# Side-chain changes in a minibinder against a DNA alkylation repair protein

Target, a DNA alkylation repair protein from Actinomycetes (possibly a single domain): MKKSPHAEELRLAWSADPDPVVASAGWALTTERVAKKPDGLDLAGLLDVIEAEMKDAPDRLQWAMNHCLAQIGIAHAEHRARAIDIGERLEVLKDYPTSPGCTSPFAPIWITEMVRRQGN

Starting binder, 63 residues: SFEEFAKEMIEKGFFFSKKEVRELVRKAFKKRGIDDPKLEEEVFEEISEKILPTEETYYQFKN

Backbone model:
Amino acid sequence: MKKSPHAEELRLAWSADPDPVVASAGWALTTERVAKKPDGLDLAGLLDVIEAEMKDAPDRLQWAMNHCLAQIGIAHAEHRARAIDIGERLEVLKDYPTSPGCTSPFAPIWITEMVRRQGN
Amino acid sequence: SFEEFAKEMIEKGFFFSKKEVRELVRKAFKKRGIDDPKLEEEVFEEISEKILPTEETYYQFKN
């Protein structure tokens, strides 16, 4: 049951919901699709929305958008430079406290470290 | 550890808990007027597989 029409229907509906908790679930499903089944996703369009909306999003939705931004940069080299640039300009989670030996959720750092681990 | 990391992130509201996913799916079924508990459970399981934290999630934050 990995791929169901209901899950994709919910992804789209939840992402458009005005409740930021519901919207964050839609973005979490989108992040999974970015990683596992990107066919048909408009990655440039997702970056447009993140660039326009993430900085001012409520905390939980902002986290979900930041995760999606990082995943786009990690998984899709053709969008990586733009994803890093958006992260650097918006500075979302730039100062998130990170323990030694851990990777920051700041998207430019997160993307760069995961790409390094992949041998790129 | 993954368990400690996942618990902390759920408490902060950054990750979804199993309970939260169940509530989201239940509300979605109610909104659509669908009364099908077997289907609701199947959708809950699929959504959970996609958005609940995993060891892969944890690996992204640890060296």

The target site included a largely nonpolar helical patch (W14, V21, V22, A25, A28, L29), the charged residues E32 and R60, and the aromatics W63 and W110. It extended to M114, R117 and a loop running from Y96 to P105.

All structures and outcomes here were computed, with nothing measured in an assay. Each candidate was made from, and compared with, the best design so far, called the reference.

## Candidate 1

The binder changes were G to A at position 13, L to F at position 24 and E to W at position 56. The G13 backbone had hydrogen-bonded to target R60, L24 in helix 2 had rested on target W14 and V22, and E56 had lacked a steady partner.

The model said these changes strengthened the interface, and the candidate became the reference. A13 kept the bond and added packing against target R60, F24 extended its reach to target V21 and A25, and W56 met target M114. Greater nonpolar coverage probably helped, though this comparison could not divide the credit.

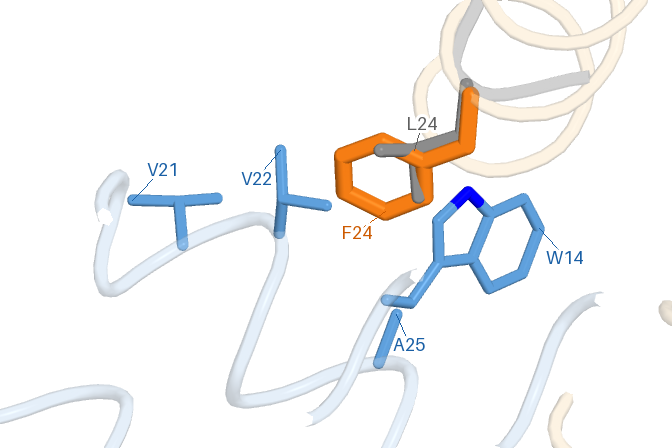
L to F at position 24, with the old side chain gray, the new one orange, and target W14, V21, V22 and A25 blue. Throughout, dashed lines are the polar contacts of just the one model drawn; the description keeps to bonds found in a majority of the models.

## Candidate 2

This candidate combined E to V at position 20, E to D at position 46 and N to L at position 63. E20 had formed a salt bridge with target R60, E46 had touched target A7, and N63 had hydrogen-bonded to target G101, C102 and T103.

The set seemed to hurt predicted binding badly and was dropped. The pose shifted, V20 found no steady partner, D46 grazed target S4 and A7, and L63 only brushed target Y96 through S99. Removing polar anchors at separate sites may have let the binder slide.

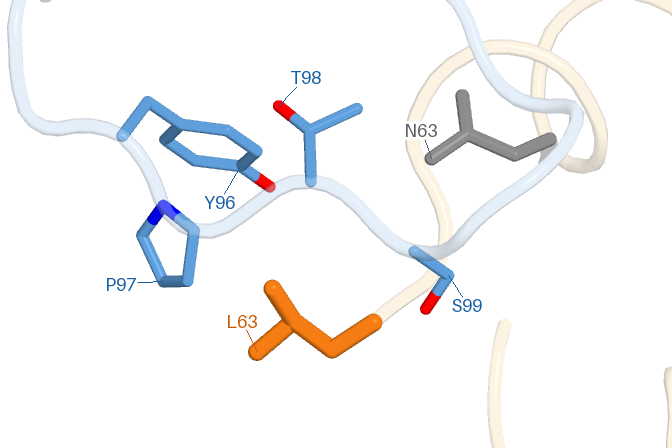
N to L at position 63 near target Y96, P97, T98 and S99, with the old binder overlaid on the new pose.

## Candidate 3

The changes were M to H at position 9, F to I at position 14 and E to Q at position 20. M9 had touched target P105, F14 had lain against target W63 and Y96, and E20 had paired with target R60.

The modelled interaction lost strength against the reference, which stood. H9 hydrogen-bonded to target Y96, but I14 retained only target W63, and Q20 merely skimmed target V21. The new bond apparently could not offset losing a ring and a charge.

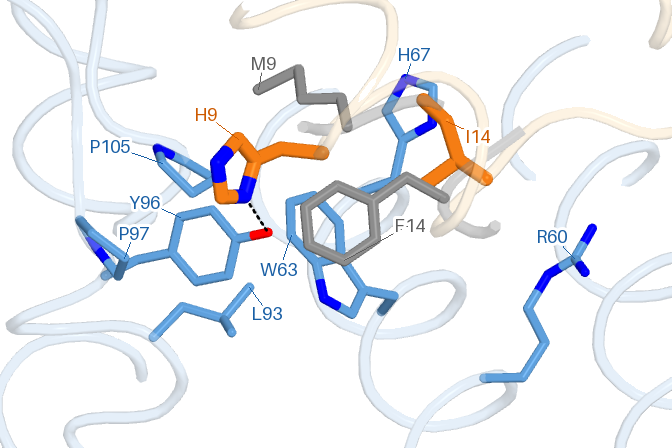
F to I at position 14 and M to H at position 9, among target residues including W63, Y96 and P105.

## Candidate 4

The only change was E to I at position 20, replacing the helix 2 carboxylate that had paired with target R60.

According to the model, this weakened the interface, so E20 stayed. I20 made no lasting contact, and binder A13 also lost its hold on target R60. The salt bridge may have both supplied attraction and positioned the arginine against the binder's loop.

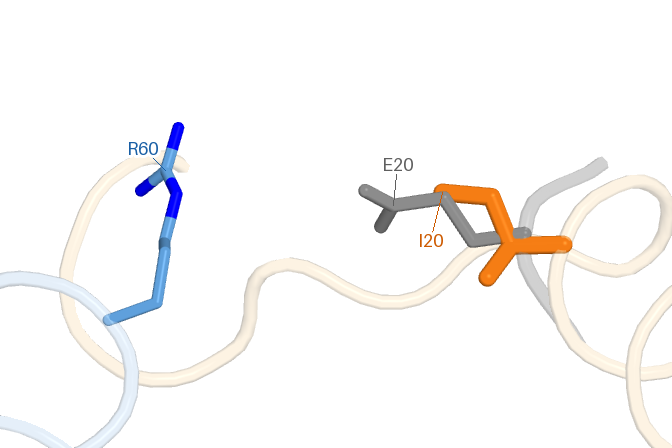
E to I at position 20, with target R60.

## Candidate 5

This candidate carried F to L at position 14, in the loop after helix 1. F14 had packed against target W63 and Y96, with a backbone hydrogen bond to that tryptophan.

The change appeared very damaging to predicted binding and was discarded. L14 touched target H67 instead, and neighbouring binder F15 lost target W63. Hydrophobicity alone seemed insufficient here, perhaps because a flat ring fitted the target's aromatics better than a branched chain.

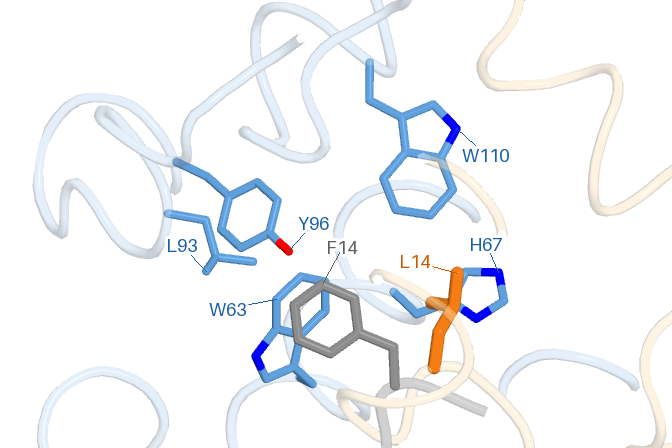
F to L at position 14, with target W63, H67, L93, Y96 and W110.

## Candidate 6

The changes were M to Y at position 9, F to L at position 24 and Q to Y at position 60. M9 had contacted target P105, and F24 had covered target W14, V21, V22 and A25. Q60, in helix 4, had lain against target W110 and M114, hydrogen-bonding to the former.

The computed interaction fell far below the reference, which was retained. Y9 added target W63 and Y96, but L24 gave up target V21 and A25, and Y60 lost the bond to target W110. Binder A13 also left target R60. Any of these losses could have outweighed the added packing.

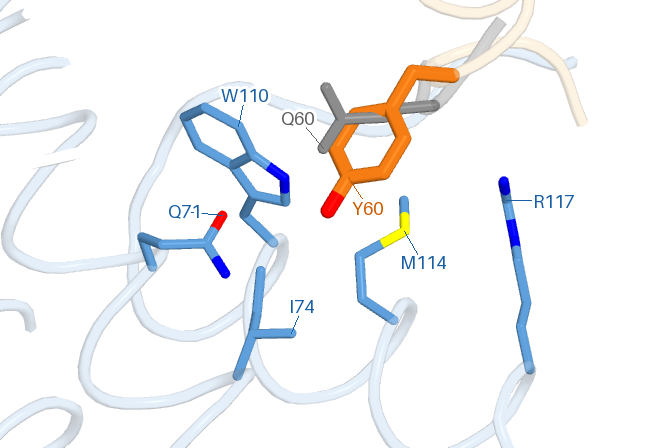
Q to Y at position 60, with target Q71, I74, W110, M114 and R117.

## Candidate 7

This candidate combined F to V at position 5, I to Y at position 34 and K to R at position 50. F5 had spanned target Y96, T98 and C102, I34 had grazed target K3 through P5, and K50 had formed a salt bridge with target E32.

The model indicated a much weaker interface, and none of the changes was kept. R50 preserved the salt bridge and Y34 reached target H6, while V5 scarcely met target P97. The missing ring in helix 1 was a plausible cause, though not isolated here.

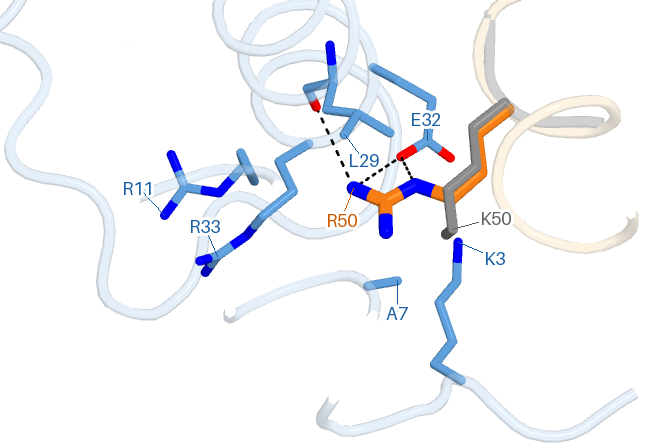
K to R at position 50, among target residues including A7, L29 and E32.

## Candidate 8

The single change was S to L at position 1. This terminal serine had only brushed target S99 and C102.

Predicted binding seemed to suffer greatly, so S1 stayed. L1 settled against target S99 and P100, while the backbones of binder A13 and F14 lost their bonds to target R60 and W63. The local contacts did not explain the drop, which may have arisen from those distant losses.

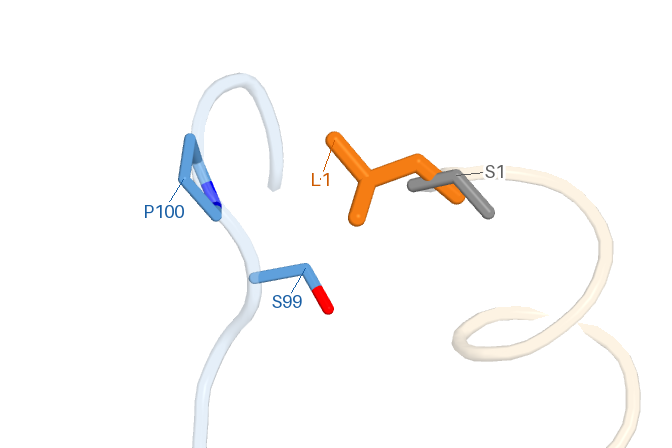
S to L at position 1, with target S99 and P100.

## Candidate 9

The single change was E to S at position 8, in helix 1. The glutamate had made only glancing contact with target Y96.

The modelled interaction gained strength, and this candidate became the reference. S8 hydrogen-bonded to target Y96 through both backbone and side chain. A short hydroxyl-bearing residue probably suited close approach to the tyrosine better than a long, charged one.

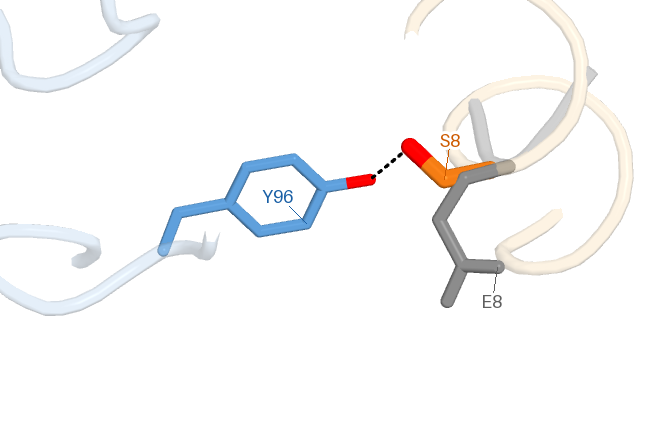
E to S at position 8, with target Y96.

## Candidate 10

The changes were F to K at position 14, E to R at position 20 and E to D at position 46. F14 had contacted target W63 and Y96, E20 had paired with target R60, and E46 had touched target A7.

The model said the interface weakened sharply, and the reference stood. The binder could not be placed reliably, leaving its contacts unknown. Charge repulsion near target R60 and the loss of aromatic packing were reasonable guesses.

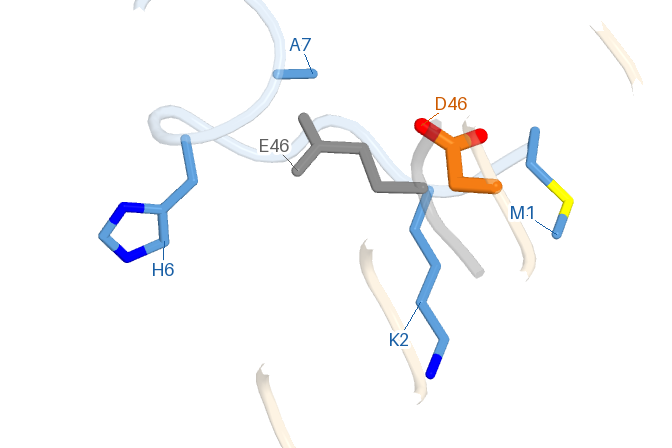
E to D at position 46, with target M1, K2, H6 and A7.

## Candidate 11

This candidate combined F to W at position 16, I to T at position 47 and Y to F at position 59. F16 had covered target S24, A25 and A28. I47, in helix 3, had nestled among target A7, L10, W14 and L29, and Y59 had grazed target R117.

The combination seemed to hurt predicted binding severely and was dropped. W16 kept the same partners and the F59 backbone bonded to target R117, but T47 retained only target W14. A smaller, polar residue probably filled that nonpolar patch poorly, although the other changes may have contributed.

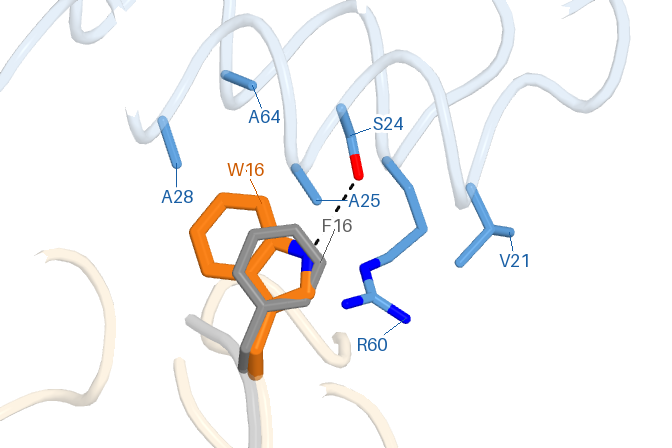
F to W at position 16, among target residues including S24, A25 and A28.

## Candidate 12

The only change was F to I at position 5, whose ring had lain across target Y96, T98 and C102.

The computed interaction lost considerable strength against the reference, so F5 stayed. I5 reached only target C102, and the backbones of binder S1 and S8 lost their bonds to target S99 and Y96. The broad ring likely helped seat helix 1 along this loop, consistent with the valine result in candidate 7.

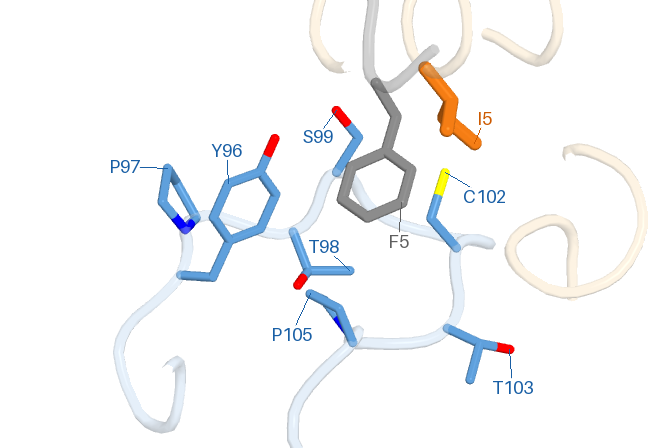
F to I at position 5, among target residues including Y96, T98 and C102.

## Candidate 13

This candidate carried F to V at position 61, in helix 4. F61 had pressed against target P105 and W110 and shared a backbone hydrogen bond with target T103.

The model reported a far weaker interface, and F61 was retained. V61 only skimmed target C102 and T103, and binder F5 lost target Y96 and T98. Valine was probably too short to bridge the proline and tryptophan, loosening the hold on the whole loop.

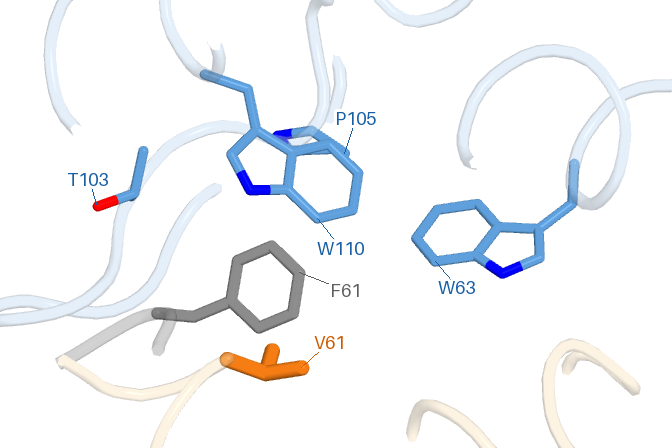
F to V at position 61, with target W63, T103, P105 and W110.

## Candidate 14

A to G at position 13 restored the starting residue. The alanine had both packed against target R60 and bonded to it through the backbone.

The reversal appeared to cost much of the predicted binding, so A13 stayed. G13 kept the bond but lost the packing, and binder S1, F2 and F5 lost contacts with the target loop. This isolated the value of one methyl group, which may have both touched the arginine and stiffened the binder's loop.

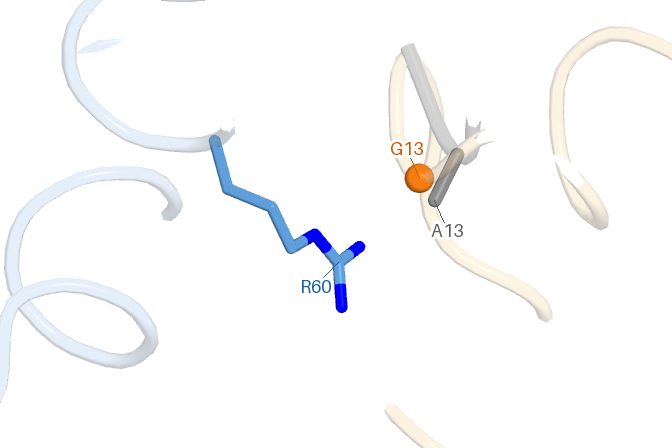
A to G at position 13, with target R60.

## Candidate 15

The single change was K to I at position 12, where the lysine at the end of helix 1 had leaned on target Y96.

The modelled interaction was much weaker than that of the reference, which stood. I12 had no steady partner, and binder F5 lost target Y96 and T98. Lysine's long, flexible chain probably reached the tyrosine where branched isoleucine could not.

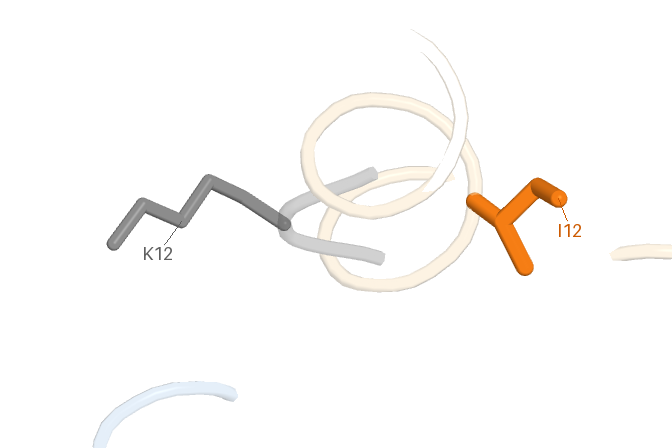
K to I at position 12, with the old binder overlaid on the new pose.

## Candidate 16

The changes were F to L at position 14, F to Y at position 61 and N to S at position 63. F14 had contacted target W63 and Y96, F61 had engaged target T103, P105 and W110, and N63 had bonded to target G101, C102, T103 and R117.

In the model the interface weakened greatly, and the set was discarded. L14 grazed target W63, Y61 kept only target W110, and S63 hardly reached target R117. Leucine at position 14 had already been costly alone, so the shares of the other changes remained uncertain.

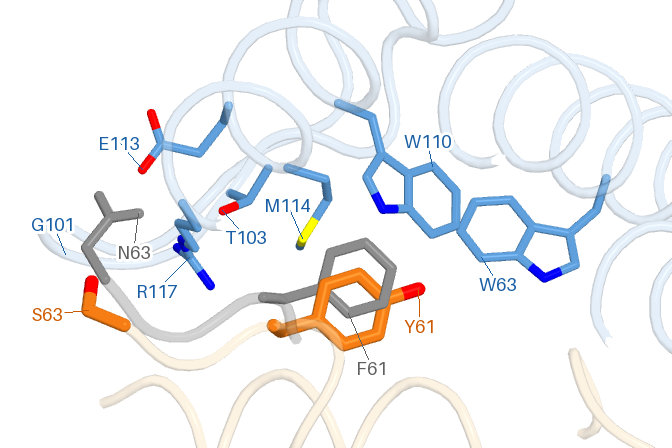
F to Y at position 61 and N to S at position 63, among target residues including G101, T103, W110 and R117.

## Candidate 17

This candidate combined M to N at position 9, K to L at position 50 and Q to I at position 60. M9 had touched target W63 and Y96, K50 had paired with target E32, and Q60 had engaged target W110, M114 and R117.

The changes seemed very harmful to predicted binding and were dropped. N9 hydrogen-bonded to target Y96 but lost target W63, L50 could not form the salt bridge, and I60 kept only packing against target W110. Nonpolar contact at positions 50 and 60 may have been a poor substitute for polar pairing.

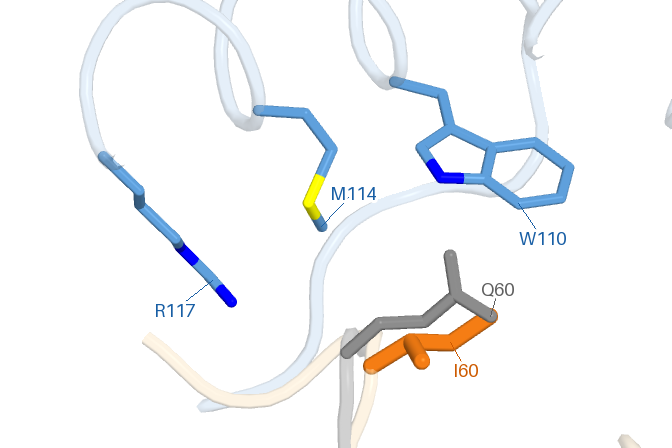
Q to I at position 60, with target W110, M114 and R117.

## Candidate 18

The changes were E to K at position 3, S to K at position 8 and K to L at position 50. E3 had lacked a steady partner, S8 had hydrogen-bonded to target Y96, and K50 had paired with target E32.

The computed interaction fell far short of the reference, which was retained. The pose moved, neither new lysine held onto the target, and L50 lay against target A28, L29 and E32 without a salt bridge. Losing polar anchors at positions 8 and 50 was a likely cause, though their effects could not be separated.

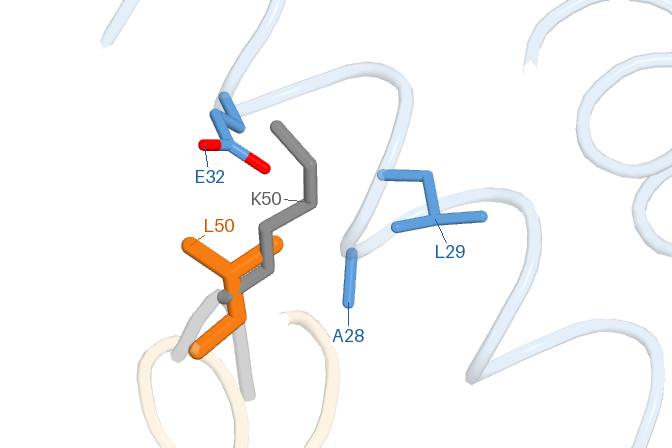
K to L at position 50 near target A28, L29 and E32, with the old binder overlaid on the new pose.

## What the predictions favored

Candidate 9 was the best design overall, with a confidently predicted interface that ranked above the start. It carried E to S at position 8, G to A at position 13, L to F at position 24 and E to W at position 56.

Final sequence: SFEEFAKSMIEKAFFFSKKEVREFVRKAFKKRGIDDPKLEEEVFEEISEKILPTEWTYYQFKN

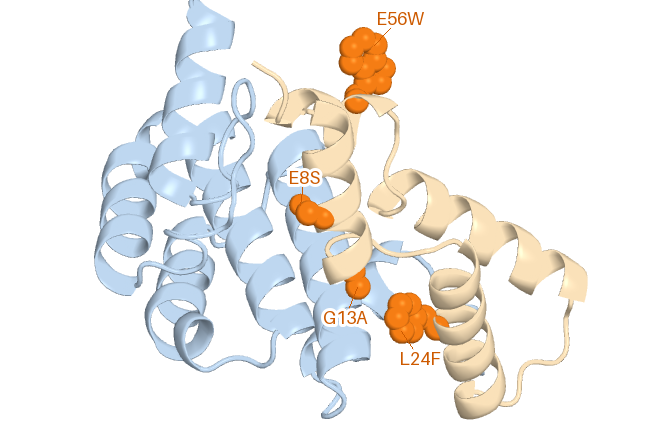
The final complex, with the target pale blue, the binder pale orange and side chains that differ from the start as orange spheres.

Single changes gave the firmest guidance. The predictions favored phenylalanine at binder position 5 against the target's Y96 loop, at 14 against target W63 and Y96, and at 61 against target P105 and W110. Target R60 was best served by glutamate at binder position 20 and alanine at 13, and target Y96 by serine at 8 and lysine at 12.

Combined changes gave more tentative support to large nonpolar residues, binder F24 and I47, around target W14. They also pointed to binder K50 opposite target E32, and to the hydrogen-bonding amides of binder Q60 and N63. Binder W56 was never tested alone and made no steady contact in the final complex.

The predictions argued against replacing the phenylalanines at positions 5, 14 and 61 with aliphatic side chains, removing the negative charge at 20, or placing glycine at 13, isoleucine at 12 or leucine at 1. Added hydrophobic bulk was no general remedy: the favored design covered the target's nonpolar patches while keeping its salt bridges to target R60 and E32 and its hydrogen bonds along the target loop.